Target, the proteic killer suppression protein from Actinomycetes: MCRRPALECNEIGDTLLEVLYENRKLETLCTDEQEMQRKRGDIAGRLRLRVNALRTAVTVGELATLDPLGNWHQLTGDHAGEWAGKLSGNYRILIRPEGGSDPWDAVTVTVIDIYDYH

Starting design, a 74-residue minibinder: QNLPPINAVIDMKKMSEDDVDDVIKSFKIIGGKDVDVKYDKKKKLLYVRFTGESLEGRRDIEKFLKIVVLFSNQ

Folding the sequences together gives this model.
């Protein structure tokens, strides 16, 4: 049941993922369509899909179901605890599920970076 | 099936051809055989019909429709 007026809810009353951004520049890039297209036109369509999935999902685990082309997956090694969504062959959007329990059930995420695997 | 079919028409005029392809592929993966997706390239309208009886499948399609509508309204 949605009890937080500052958080988004779907029509069933589920509280949607709380999406935070590591910094304002990243937030603007991910939330302002004109800035996204101007600065990252190369990945804008896919970035929009990934971000819209973040805004619609209830938990981190739901991303894999709702955004199948995102290839959302948990990272290991130096990026343990982070998740990646595909933007191109080389670019990923990185998120960090918040909280100390099962990341599949996390209800808050921080968008950390648009990461180049080159 | 006790639930009415989902029928939606989505304005895709702000999306590139590659974006439209991604959306169509996503619908087909999420909905499988229960979803029918048709794209009018001239009008840039995407027609989506979901006839599945699974509550989980219906919920997934409804949520993805919202993802695409957010996308199309930007």

The site is largely helical, with a nonpolar patch (target Leu49, Leu66, Pro68 and Leu69) bordered by polar residues. The binder's first helix lies against target Arg46, Pro68 and Leu69, while its second crosses target Leu49, Asn52, Thr56 and Leu66. All structures and outcomes here are computed predictions, not measurements.

## Mutant 1

What happens when the binder has glutamate in place of Lys25, lysine in place of Phe64 and isoleucine in place of Phe71?

Result: The modelled interface deteriorates sharply, and no reliable pose emerges. Losing Phe71's packing against target Gly45, Arg48 and Leu49 may matter, but so may the altered charges beside target Leu66 and Leu69.

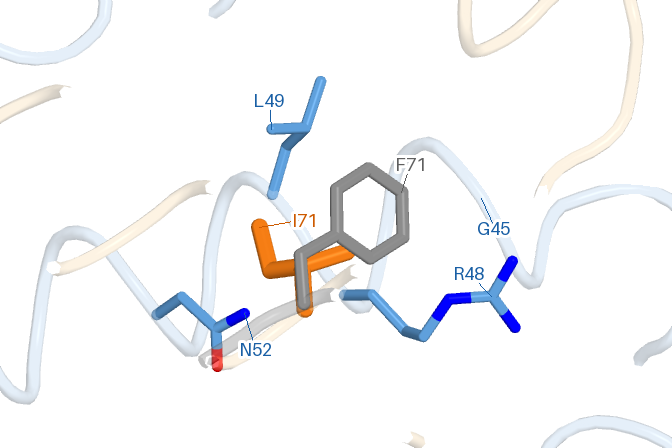
Isoleucine (orange) in place of Phe71 (gray), overlaid on the earlier pose, with target Gly45, Arg48, Leu49 and Asn52 (blue). The close-ups each come from a single predicted structure, whose polar contacts are dashed; some don't hold up in repeat predictions, and the text doesn't count them.

## Mutant 2

How does the binder fare with serine in place of Asp19, tryptophan in place of Ile29 and histidine in place of Asp60?

Result: The combination is computed to be highly unfavorable, leaving the binder's placement uncertain. Ile29 rests on target Pro68, where tryptophan may be too bulky, though its effect is not isolated.

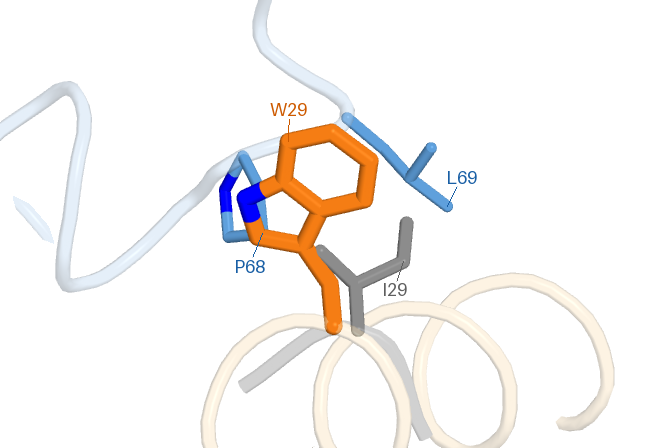
Tryptophan in place of Ile29, with target Pro68 and Leu69.

## Mutant 3

What does glutamate in place of binder Asp22 do?

Result: The modelled interface improves, making this the best design so far. The longer side chain keeps the salt bridge to target Arg46, adds one to Arg50 and reaches Leu49. Here these gains apparently outweigh approaching the negative target Asp67.

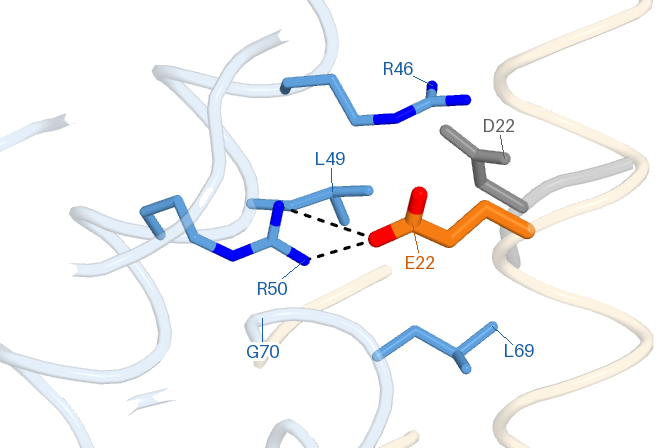
Glutamate in place of Asp22, with target Arg46, Leu49, Arg50 and Leu69.

## Mutant 4

What follows from phenylalanine in place of binder Ser26, asparagine in place of Leu65 and asparagine in place of Gln74?

Result: The modelled interface deteriorates greatly, with no dependable pose. Phenylalanine may crowd target Pro68, which the small serine fits against. Leu65 has no lasting target contact, so making it polar could instead disturb the binder's fold.

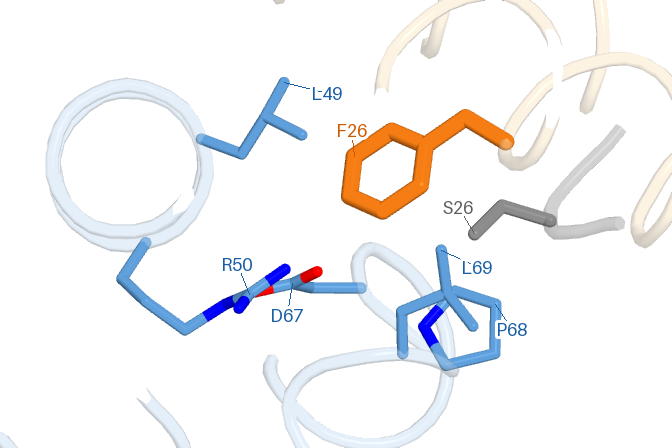
Phenylalanine in place of Ser26, with target Leu49, Pro68 and Leu69.

## Mutant 5

What about valine in place of binder Ile30, leucine in place of Lys63 and valine in place of Ile67?

Result: These are computed to be strongly unfavorable, and the binder cannot be placed reliably. Leucine cannot reproduce Lys63's salt bridge to target Glu62. The valines shorten side chains that meet target Pro68 and the surface around target Ala53, so any of the three could contribute.

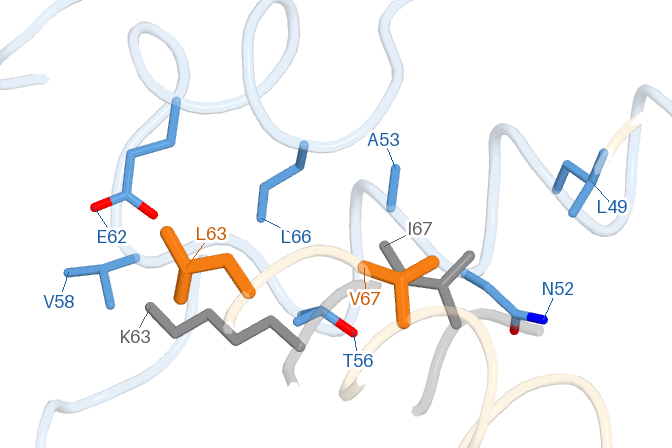
Valine in place of Ile67 and leucine in place of Lys63, with target Asn52, Ala53, Thr56, Glu62 and Leu66.

## Mutant 6

How do threonine in place of binder Glu22 and tyrosine in place of Ile67 perform?

Result: The modelled interface deteriorates severely and has no trustworthy pose. Threonine lacks the charge to pair with target Arg46 and Arg50, while tyrosine may overfill Ile67's space among target Asn52, Ala53, Thr56 and Leu66.

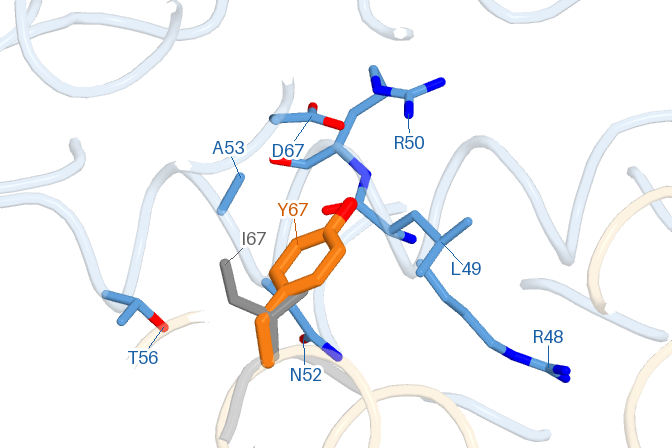
Tyrosine in place of Ile67, overlaid on the earlier pose, with target Asn52, Ala53 and Thr56.

## Mutant 7

What does valine in place of binder Ile30 do alone?

Result: It is computed to be very unfavorable. Both residues touch target Pro68, so the contacts do not explain the loss. This replacement alone could account for Mutant 5's outcome.

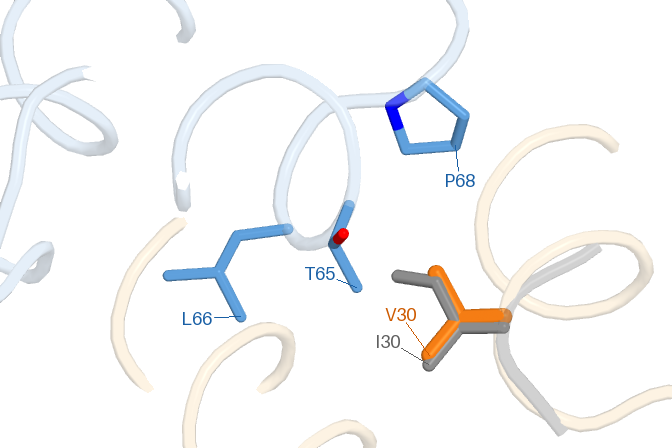
Valine in place of Ile30, with target Thr65, Leu66 and Pro68.

## Mutant 8

What is the effect of tyrosine in place of binder Arg59?

Result: The replacement is computed to be favorable and is kept. Arginine has no stable partner, whereas tyrosine lies against target Ala6, Leu7 and Glu62 and hydrogen-bonds to Glu62, suggesting that a ring with a polar tip suits this spot. Binder Lys63 trades its salt bridge with target Glu62 for a hydrogen bond to the backbone of target Thr56.

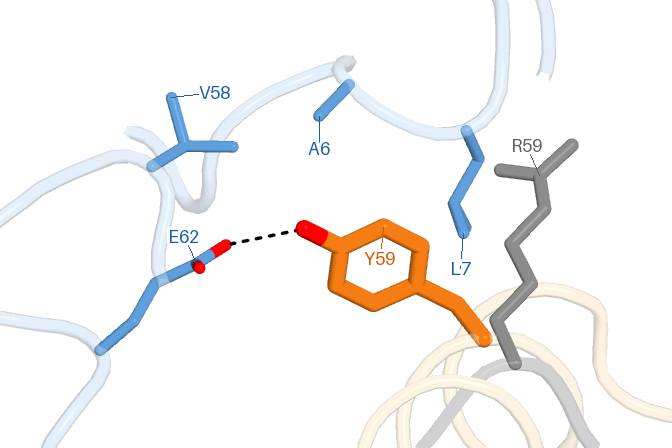
Tyrosine in place of Arg59, with target Ala6, Leu7, Val58 and Glu62.

## Mutant 9

What comes of threonine in place of binder Asp19, aspartate in place of Glu22 and arginine in place of Lys66?

Result: The modelled interface improves, and all three carry forward. Thr19 settles against target Leu49, and Arg66 against target Thr56. This packing may offset the lost salt bridges from binder positions 18 and 19 to target Arg46, and from 22 to target Arg50, but no single replacement can be credited.

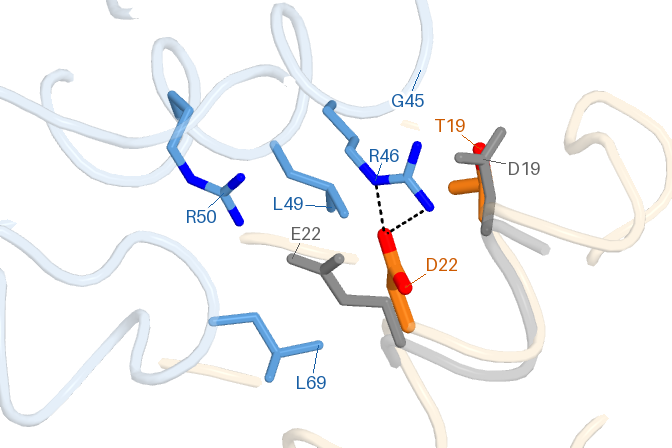
Aspartate in place of Glu22 and threonine in place of Asp19, with target Arg46, Leu49 and Arg50.

## Mutant 10

What if the binder has alanine in place of Glu56, valine in place of Tyr59 and phenylalanine in place of Leu70?

Result: The modelled interface deteriorates markedly. Glu56's salt bridge to target Arg3 and Tyr59's hydrogen bond to target Glu62 disappear, and either loss may matter. Position 70 still touches target Asn52.

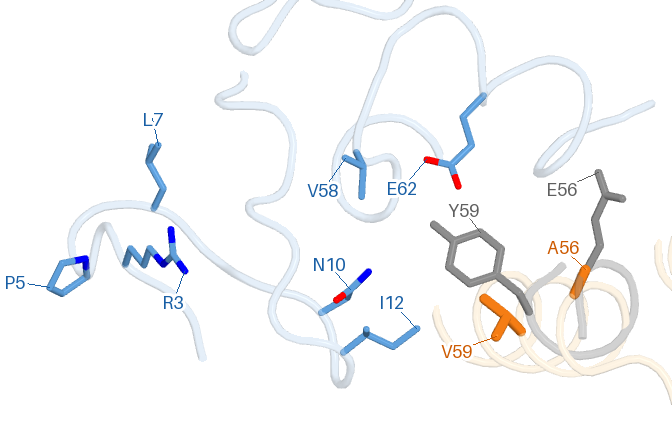
Valine in place of Tyr59 and alanine in place of Glu56, with target Arg3, Ile12 and Glu62.

## Mutant 11

How do tryptophan in place of binder Thr19 and isoleucine in place of Asp22 fare?

Result: The pair is computed to be highly unfavorable, and the pose becomes uncertain. Isoleucine cannot form the salt bridge to target Arg46, and tryptophan may be too large beside target Leu49.

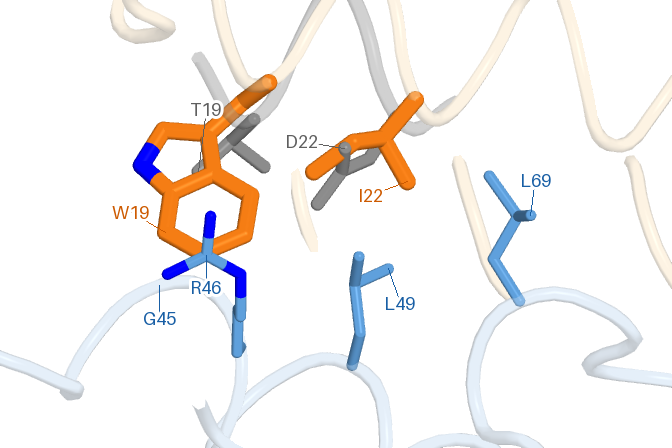
Isoleucine in place of Asp22 and tryptophan in place of Thr19, with target Arg46, Leu49 and Leu69.

## Mutant 12

What happens with arginine in place of binder Leu55 and threonine in place of Phe71?

Result: Together they improve the modelled interface, giving the best design so far. Where leucine only grazes target Leu7, arginine lies against it and hydrogen-bonds to its backbone. Thr71 keeps contact with target Arg48 and Leu49 and hydrogen-bonds to target Asn52, as binder Gln74 now does, while binder Ile67 loses its backbone bond there. Either replacement could supply the gain.

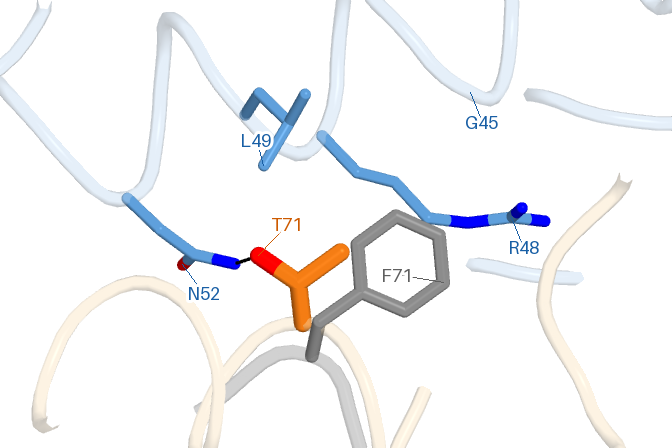
Threonine in place of Phe71, with target Arg48, Leu49 and Asn52.

## Mutant 13

What about valine in place of binder Ile29, leucine in place of Ile67 and isoleucine in place of Leu70?

Result: The modelled interface deteriorates steeply. Position 67 no longer reaches target Thr56, and binder Glu56 and Tyr59 lose contact with target Arg4. Since all three stay nonpolar, shape seems to matter at one or more positions.

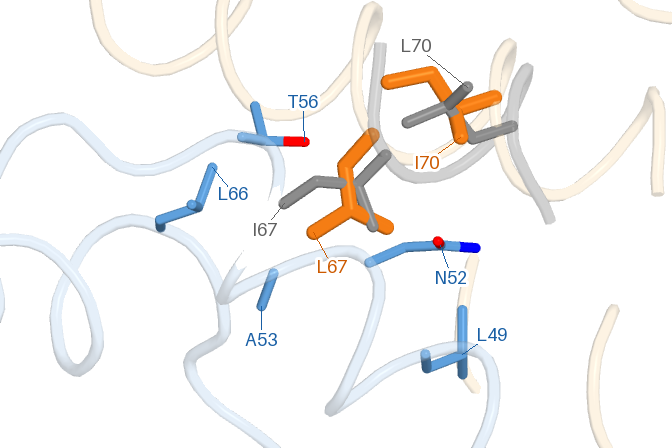
Leucine in place of Ile67 and isoleucine in place of Leu70, with target Asn52, Ala53, Thr56 and Leu66.

## Mutant 14

What does methionine in place of binder Asp18 do?

Result: It is computed to be strongly unfavorable, and the binder adopts a different pose. Asp18 only brushes target Arg46, and methionine finds no consistent partner. The contacts explain little, though longer-range charge attraction may be lost.

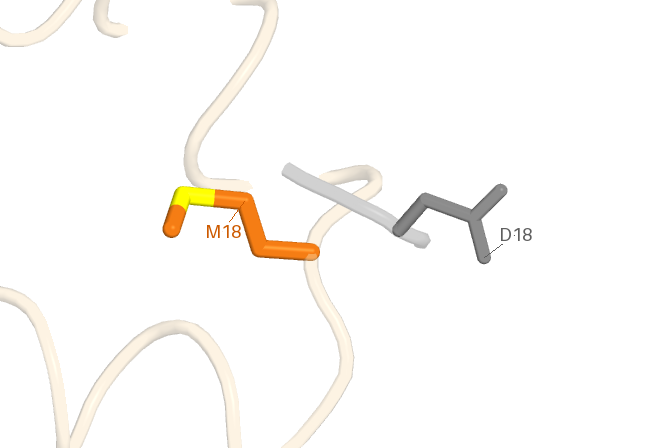
Methionine in place of Asp18, with the earlier binder overlaid on the new pose and no target residue near enough to draw.

## Mutant 15

What follows from glutamate in place of binder Asp22 and arginine in place of both Tyr59 and Asp60?

Result: The modelled interface deteriorates, and the pose shifts. Glu22 reaches target Arg50 and Arg59 pairs with target Asp14. However, Tyr59's packing and hydrogen bond are gone, as is Asp60's salt bridge to target Arg4, and these losses probably dominate.

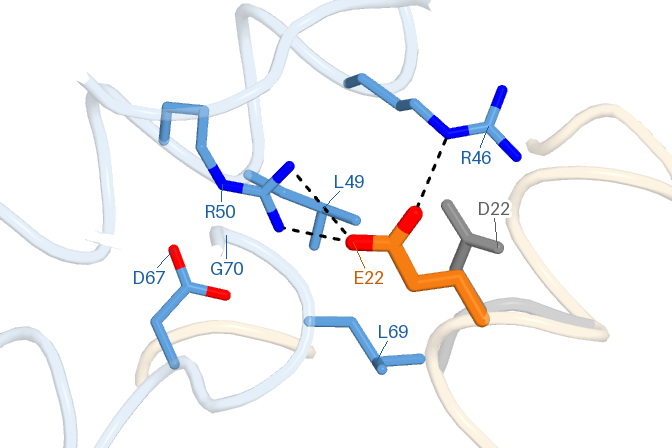
Glutamate in place of Asp22, with target Arg46, Arg50, Asp67 and Leu69.

## Mutant 16

What does glutamate in place of binder Asp22 do alone in the best design so far?

Result: The modelled interface is essentially unchanged, so aspartate stays. Glutamate again reaches target Arg50 and Leu49 while approaching target Asp67, so its benefit in Mutant 3 appears to depend on context. This also points to the arginines as the cause of Mutant 15's decline.

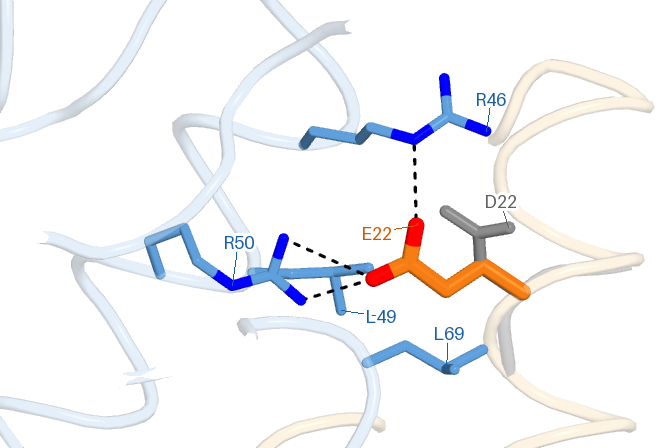
Glutamate in place of Asp22, with target Arg46, Leu49, Arg50 and Leu69.

## The final design

The best overall is Mutant 12, whose modelled interface is confidently predicted and greatly improved over the start: QNLPPINAVIDMKKMSEDTVDDVIKSFKIIGGKDVDVKYDKKKKLLYVRFTGESREGRYDIEKFLRIVVLTSNQ

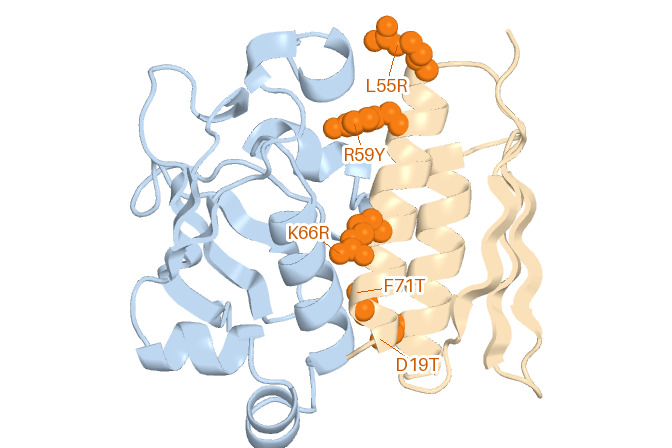
The final complex, with the target pale blue, the binder pale orange and side chains that differ from the start as orange spheres.

## What this target wants

On the binder's first helix, the predictions favor either acidic residue at position 22, facing target Arg46, and Ser26, Ile29 and Ile30 around target Pro68. On the second, they favor tyrosine at 59, bonded to target Glu62, with Asp60 facing target Arg4, Lys63 reaching target Thr56, and Ile67 fitted against target Ala53 and Leu66. Threonines at binder positions 19 and 71 and arginines at 55 and 66 are also favored, though only tested in combinations.

The predictions argue most directly against shortening binder Ile30 to valine or putting methionine in place of Asp18. Combined replacements also suggest avoiding an uncharged residue at binder position 22, large aromatics at 19, 26, 29 or 67, and even modest reshaping of Ile67.